# Side-chain replacements in a nanobody against a VapC toxin

The nanobody covered a largely helical surface of a VapC family toxin from a DPANN group archaeon, where nonpolar side chains lay among charged and polar ones. All structures and binding outcomes here were computed predictions, not measurements.

Target: MKQKYYLDTCIWRDYYENRSDKFRPLGEWALELLNLIIKNKDEILVSELVIKELGTEYSKGRIKDLFEINGVTILFIPTLQQQRFEAIKLSQKRKVHASDALHAVLARDNKAILVSRDNHFLELLDIVDVKKPEDLI

Starting binder: QVQLVESGGGLVQAGGSLRLSCAASGFKSSANVIYWYRQAPGKEREWVAAIYSEIGITEYADSVKGRFTISRDNAKNTVYLQMNSLKPEDTAVYYCYVYDGSDYWGQGTQVTVSA

Co-folded model of the target and the binder:
């Protein structure tokens, strides 16, 4: 059975720029996860929200090139009005940013593992399975 | 202020074709997704198609896949829905929709497909 992964925007940035912080090879961990997804023939989901967030830093051509990864299946998923509404309510109730709530709602509704380093998702673990790249490799 | 104006609806025989237009303006963000929804009498609005216009990606509901094509004319800020092989069950009011900080809906255009 194919596993679906929803990578939040920071994971895409770690991969693309091969980023590290002082103690952690974040880009290498993101790359290893992508290699595992390719090996297992699993799927990566991309939403409007991820595209918009990438668009604050990257040109349209770069974003398009980023999603043309050999060997990986990328599925673009719609964002429905009821999901946006739920994300707003969840954001207010859990005191998390509406964007984080929307990432979680989208990953949940598509039965995907949400891949992220953002500790704000600790408030949403009852809703969605959240993992860091290094915890999956 | 986002403005969405649909046009191109009408009466068409089953098996026929129709092209809807959505003139869209006033966006605050640069990477908008424009959606088509439809609402048949007595039913809830349902998603039909989406275009991620800045990167050229399109997606469709299963019920219209292979029959409908969404496209955009970047020069005119107009999104089209080409509807081929129309069926009576495609009869609905068709709306374009955008999320740009809030929900924005057009007023809708009626499509009627006769048997």
């Amino acid at each position: 059975m194919k596993q679906k992964y929803y990578l939040d925007t920071c994971i895409w940035r770690d991969y693309y720029e091969n980023r590290s912080d002082k103690f952690r090879p974040l880009g290498e961990w993101a790359l290893e996860l992508l290699n595992l997804i390719i090996k297992n023939k699993d799927e990566i989901l991309v939403s409007e929200l991820v595209i918009k967030e990438l668009g604050t830093e990257y040109s349209k051509g770069r974003i398009k090139d980023l999603f043309e990864i050999n060997g990986v299946t990328i599925l673009f998923i719609p964002t429905l009005q009821q999901q946006r509404f739920e994300a707003i309510k969840l954001s207010q109730k859990r005191k998390v940013h509406a964007s984080d709530a929307l990432h979680a709602v989208l990953a949940r509704d598509n039965k995907a593992i949400l891949v992220s380093r953002d500790n704000h998702f600790l408030e949403l673990l009852d809703i969605v399975d959240v993992k860091k790249p290094e915890d999956l490799i | 202020q986002v403005q969405l104006v649909e046009s191109g609806g009408g009466l068409v025989q089953a098996g026929g074709s129709l092209r809807l237009s959505c003139a869209a303006s006033g966006f605050k963000s640069s990477a908008n997704v424009i959606y088509w929804y439809r609402q048949a009498p007595g039913k809830e609005r349902e998603w039909v198609a989406a275009i991620y216009s800045e990167i050229g990606i399109t997606e469709y509901a299963d019920s219209v896949k292979g029959r409908f094509t969404i496209s955009r004319d970047n020069a005119k800020n107009t999104v089209y829905l080409q509807m081929n092989s129309l069926k009576p069950e495609d009869t609905a009011v068709y709306y374009c929709y955008v999320y740009d900080g809030s929900d924005y809906w057009g007023q809708g255009t009626q499509v009627t497909v006769s048997a």

Residues were numbered sequentially along each chain, without an antibody numbering scheme. Each mutant was compared with the template, the best design up to that point.

## Tyrosine 35 to lysine and tyrosine 99 to tryptophan

In CDR1, Tyr35 hydrogen-bonded to the target's Glu48 and Thr79 backbone and rested on Pro78. In CDR3, Tyr99 lay against the target's Arg84, its backbone hydrogen-bonded to Lys52. This mutant was predicted to bind far more loosely. It had no reliable placement, and either replacement could have been responsible.

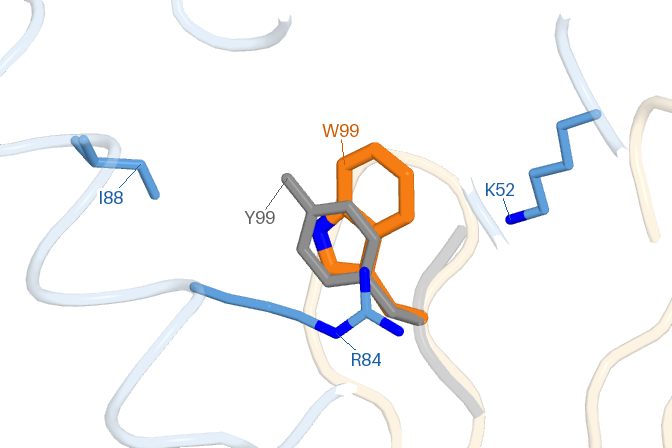
Tyrosine 99 (gray) to tryptophan (orange), overlaid on the template's pose, with target Lys52, Arg84 and Ile88 in blue. Here and below, any dashes link polar atoms that lie close in one sampled model; some don't hold up in repeat predictions, and the text doesn't count them.

## Alanine 31 to proline

Ala31, in CDR1, touched the target's Lys52. Proline did essentially nothing to predicted binding and was not kept. It made no lasting contact, and Tyr99 lost its backbone hydrogen bond, while binder Glu59 gained one to the target's Phe76 backbone. These shifts may have offset each other.

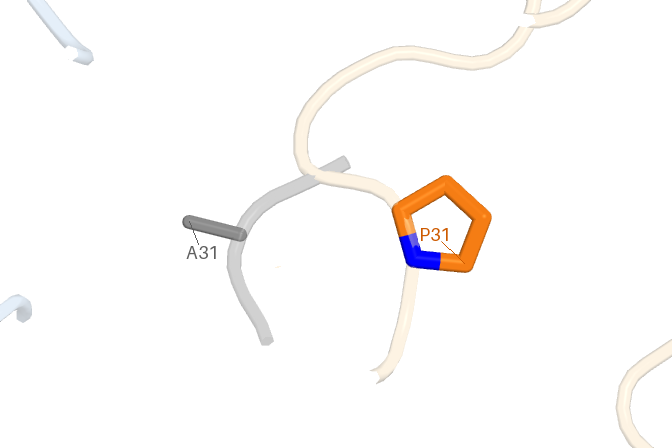
Alanine 31 to proline, with no target residue near enough to draw.

## Tyrosine 99 to glycine

This replacement removed the ring lying against the target's Arg84. Per the model, it probably lowered affinity sharply. No dependable pose emerged. Glycine can still form backbone hydrogen bonds, so lost packing or added loop flexibility was the likelier cause.

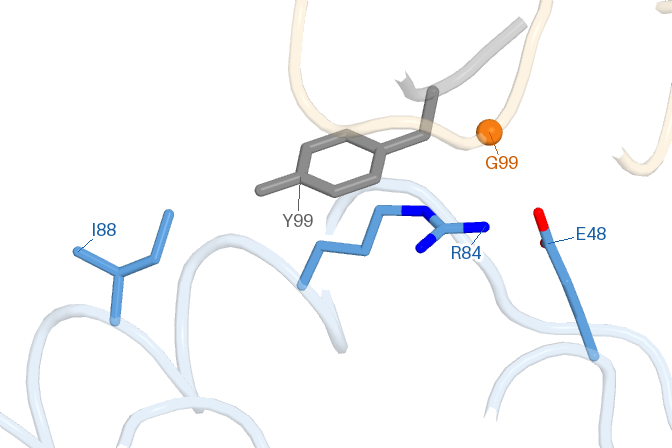
Tyrosine 99 to glycine, overlaid near target Glu48, Arg84 and Ile88.

## Tyrosine 97 to glycine and aspartate 103 to glycine

In CDR3, Tyr97 hydrogen-bonded to the target's Arg84, and Asp103 touched Gln81. Predicted binding with both glycines worsened greatly, and the placement became uncertain. Removing both side chains may have cost contacts and loosened the loop.

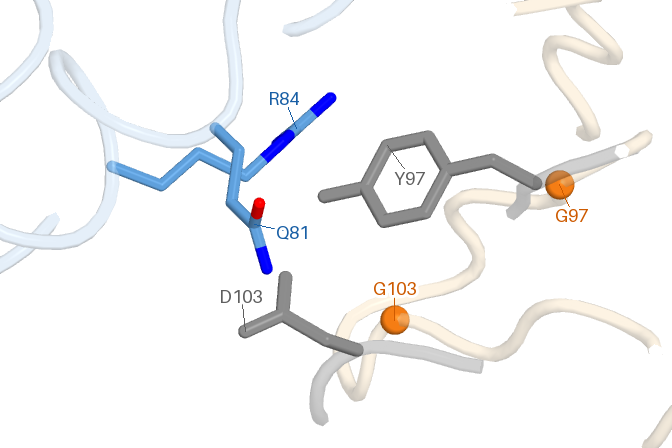
Tyrosine 97 and aspartate 103 to glycine, overlaid near target Gln81 and Arg84.

## Tyrosine 35 to valine

Tyr35 bridged the target's Glu48 and Thr79. With valine, the binder likely ranked far below the template in predicted binding. No pose was trustworthy, plausibly because a short, nonpolar side chain could neither span the gap nor supply the hydrogen bonds.

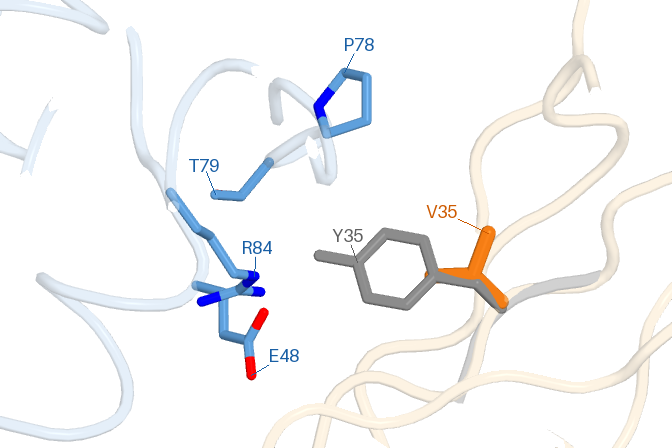
Tyrosine 35 to valine, overlaid near target Glu48, Pro78, Thr79 and Arg84.

## Tyrosine 99 to leucine and aspartate 103 to glutamate

These CDR3 residues met the target's Arg84 and Gln81, respectively. Against the target, the mutant was predicted to perform far worse than the template. Its position was unresolved. Although hydrophobicity and charge were retained, the altered shapes may have fitted poorly.

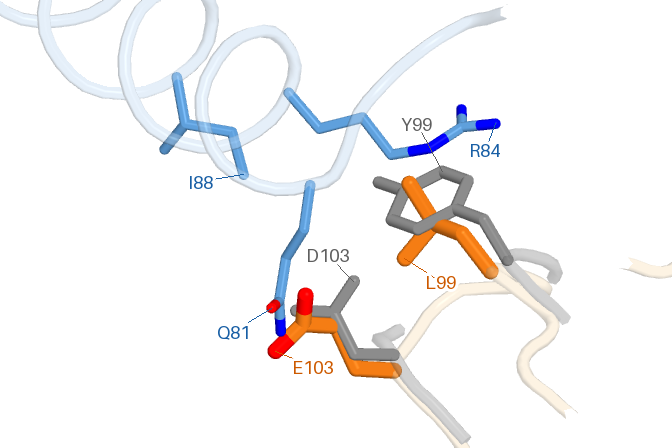
Tyrosine 99 to leucine and aspartate 103 to glutamate, overlaid near target Gln81, Arg84 and Ile88.

## Aspartate 103 to serine

Asp103 touched only the target's Gln81. The serine mutant was predicted to bind much more loosely, with no settled pose. That modest contact hardly explained the loss; the carboxylate may have supported the loop or complemented the target's nearby Arg84.

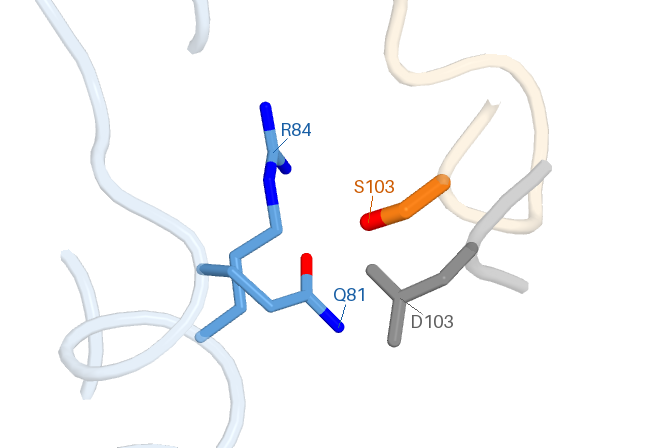
Aspartate 103 to serine, with target Gln81 and Arg84.

## Tyrosine 99 to methionine

Here a flexible chain replaced the ring beside the target's Arg84. Its effect on predicted binding was a steep reduction, leaving no credible pose. Hydrophobic bulk alone seemed insufficient, perhaps because a flat ring better suits arginine's planar, charged group.

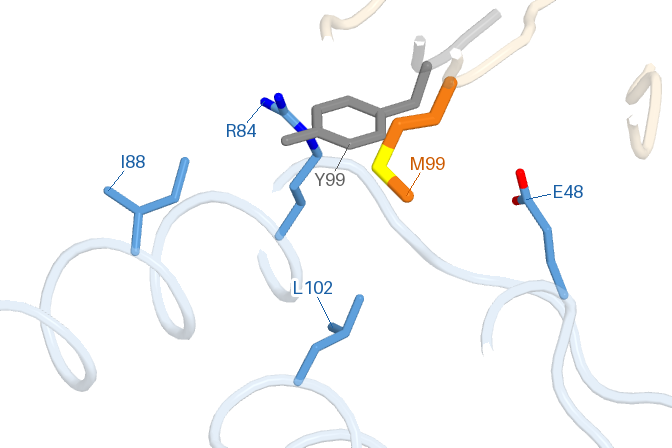
Tyrosine 99 to methionine, with target Glu48, Arg84, Ile88 and Leu102.

## Alanine 31 to leucine and tyrosine 52 to phenylalanine

Ala31 touched the target's Lys52. Binder Tyr52, in CDR2, lay against the target's Glu48 and Ile51 and hydrogen-bonded to the Ile77 backbone. Per the model, the pair probably boosted affinity, and this mutant became the template.

Leu31 reached the target's Lys60, Phe52 kept the Ile51 contact, and binder Val33 met the target's Phe76. Added nonpolar packing may have outweighed the lost hydrogen bond, though neither replacement was tested alone.

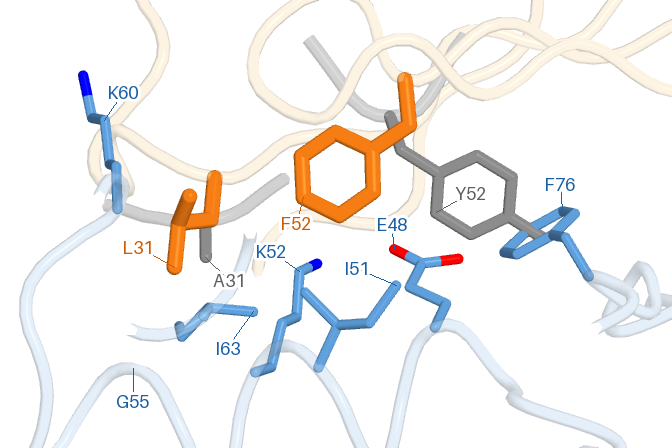
Alanine 31 to leucine and tyrosine 52 to phenylalanine, with target residues including Ile51, Lys52, Lys60 and Phe76.

## Serine 30 to asparagine and isoleucine 55 to asparagine

Ser30, in CDR1, grazed the target's Lys60, while Ile55, in CDR2, now rested on Ile63 and Lys64. Predicted binding with both asparagines worsened severely, and no convincing complex formed. A polar amide on nonpolar surface at position 55 was a plausible cause, but was not isolated.

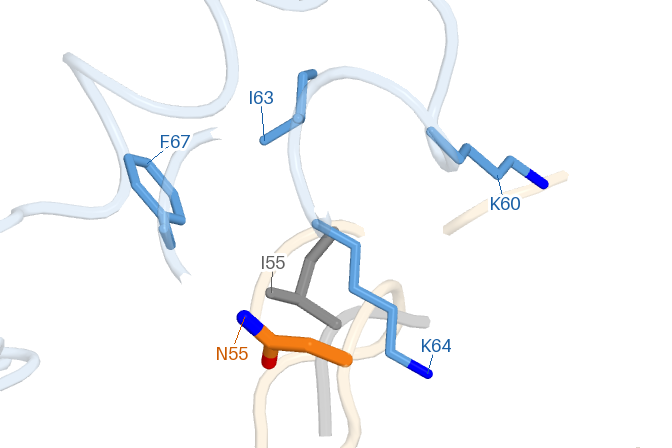
Isoleucine 55 to asparagine, overlaid near target Lys60, Ile63, Lys64 and Phe67.

## Tyrosine 35 to tryptophan

Tyr35 still linked the target's Glu48, Pro78 and Thr79. With tryptophan, the binder likely fell far below the template in predicted binding, its orientation left in doubt. Since valine had also fared badly, the site appeared to need tyrosine's particular reach and hydroxyl.

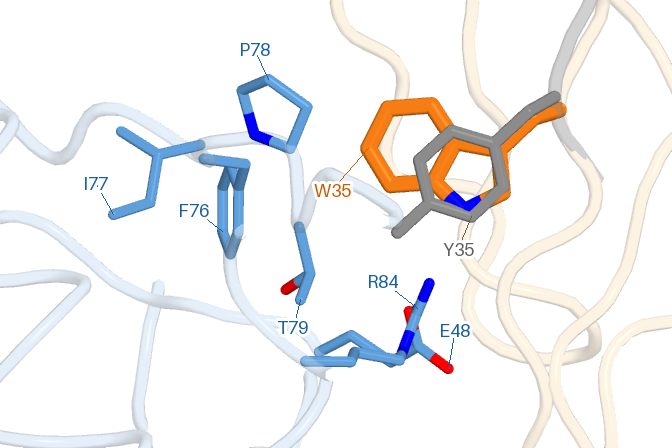
Tyrosine 35 to tryptophan, with target residues including Glu48, Pro78 and Thr79.

## Serine 30 to glutamate

Ser30 only brushed the target's Lys60. The glutamate mutant was predicted to perform better than the template and replaced it. Glu30 formed a salt bridge with Lys60, the likely source of the gain. Binder Leu31 also reached the target's Ile51, while Ile55 shifted from Ile63 and Lys64 to Phe76, which binder Val33 left.

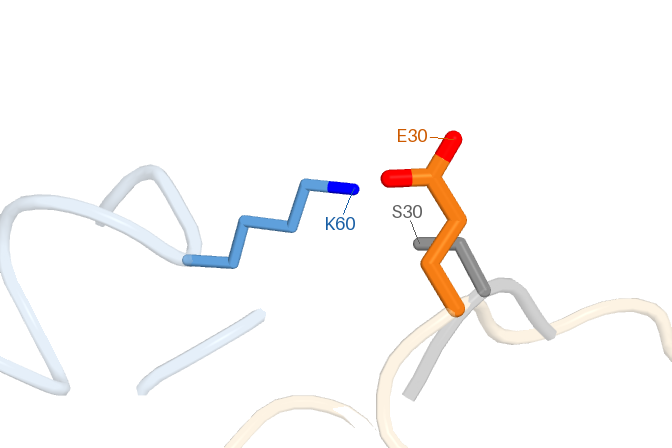
Serine 30 to glutamate, with target Lys60.

## Glutamate 54 to leucine

Glu54, in CDR2, also formed a salt bridge with the target's Lys60. The leucine mutant was predicted to bind more tightly and became the template.

Leu54 packed against the target's Lys60, Ile63 and Lys64. Lysine's long hydrocarbon stem offers nonpolar surface, and covering it may have been worth more than an exposed ion pair. Binder Leu31 and Asn32 also engaged the target's Lys52, and the Val33 backbone hydrogen-bonded to Glu48, although Leu31 and Ile55 gave up some packing.

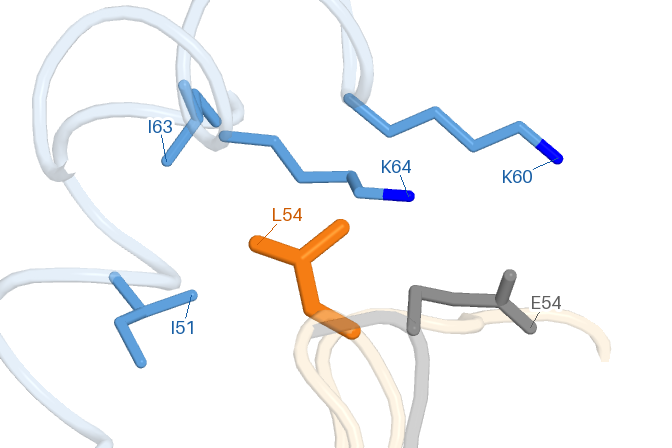
Glutamate 54 to leucine, with target Ile51, Lys60, Ile63 and Lys64.

## Valine 33 to threonine and isoleucine 57 to alanine

Val33, in CDR1, met the target's Glu48 through packing and a backbone hydrogen bond; Ile57, in CDR2, touched Phe76. The pair made essentially no difference to predicted binding and was not kept. Both new residues preserved those contacts, probably because threonine resembles valine in shape and alanine still reached the ring.

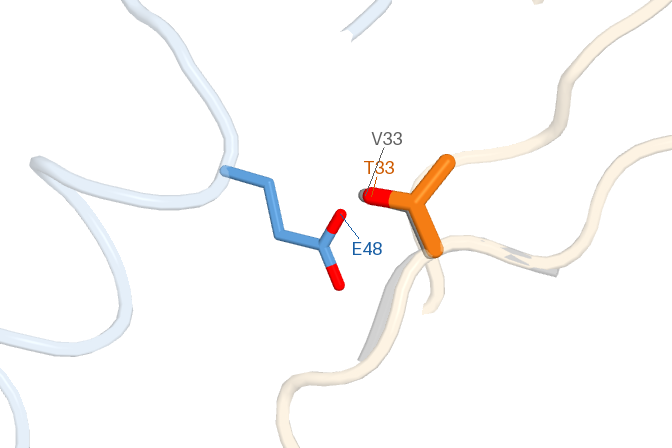
Valine 33 to threonine, with target Glu48.

## Tyrosine 97 to proline and tyrosine 99 to glutamine

Tyr97 now hydrogen-bonded to the target's Gln81 and Arg84, and Tyr99 retained its Lys52 and Arg84 contacts. Per the model, these replacements probably lowered affinity greatly.

Gln99 hydrogen-bonded to the target's Arg84, but Pro97 made no persistent contact, and binder Glu30 and Leu31 lost their packing. Changing CDR3 may thus have unseated CDR1 as well.

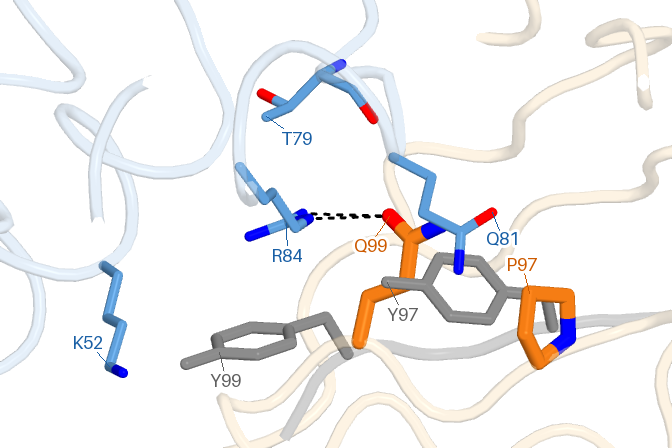
Tyrosine 97 to proline and tyrosine 99 to glutamine, with target Lys52, Thr79, Gln81 and Arg84.

## Serine 53 to isoleucine and isoleucine 57 to alanine

In CDR2, Ser53 had no regular target contact, and Ile57 touched the target's Phe76. Predicted binding with this pair improved, and it was carried forward.

Ile53 also stayed off the target and Ala57 kept its contact, but binder Ile55 gained packing against the target's Lys64 and Phe67. The loop may have settled differently. Alanine 57 had brought no gain alongside threonine 33, which hinted at a role for Ile53 without isolating it.

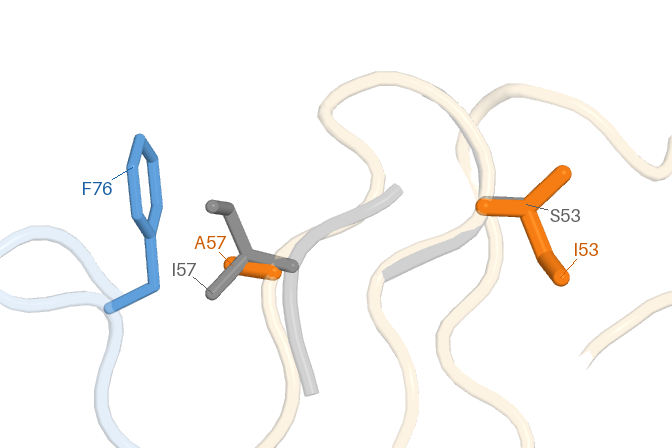
Serine 53 to isoleucine and isoleucine 57 to alanine, with target Phe76.

## Glutamate 30 to aspartate

Glu30 by now simply lay against the target's Lys60. With aspartate, the binder likely ranked alongside the template in predicted binding, and glutamate was retained. Asp30 formed a salt bridge with Lys60, suggesting that either acid suited this position.

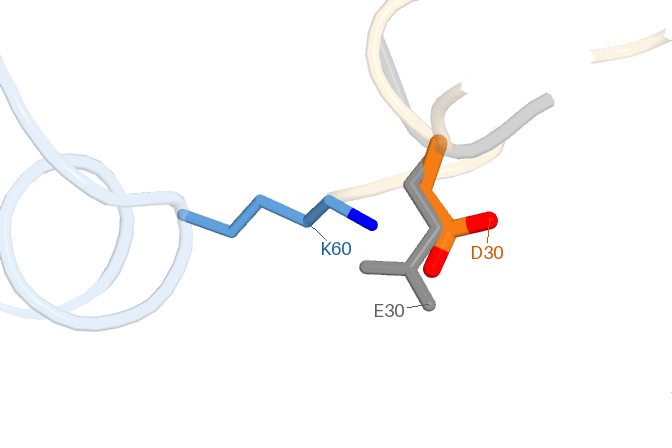
Glutamate 30 to aspartate, with target Lys60.

## The resulting design

The best design combined Glu30, Leu31, Phe52, Ile53, Leu54 and Ala57. It had a confidently modelled interface and was predicted to bind far better than the starting nanobody.

Final binder: QVQLVESGGGLVQAGGSLRLSCAASGFKSELNVIYWYRQAPGKEREWVAAIFILIGATEYADSVKGRFTISRDNAKNTVYLQMNSLKPEDTAVYYCYVYDGSDYWGQGTQVTVSA

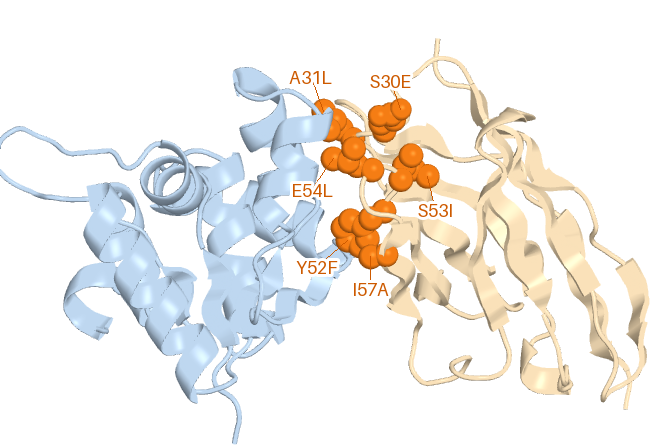
The final complex, with the target pale blue, the binder pale orange and the replaced side chains as orange spheres.

## What this target wanted from a binder

The predictions favored keeping binder Tyr35 against the target's Glu48, Pro78 and Thr79, and Tyr99 against Arg84. Asp103 also mattered, for less obvious reasons, and Tyr97 appeared worth keeping, although it was never replaced alone.

Gains came in CDR1 and CDR2. The predictions favored an acid at binder position 30, beside the target's Lys60, and nonpolar side chains at binder positions 31, 52, 54 and 55, over the target's Ile51, Ile63, Phe67, Phe76 and neighboring lysine stems. Alanine sufficed at binder position 57, and isoleucine at 53 may have helped indirectly.

The predictions argued against exchanging the interface tyrosines of CDR1 and CDR3, even for other bulky residues, against trimming Asp103 and, less certainly, against a polar side chain at binder position 55.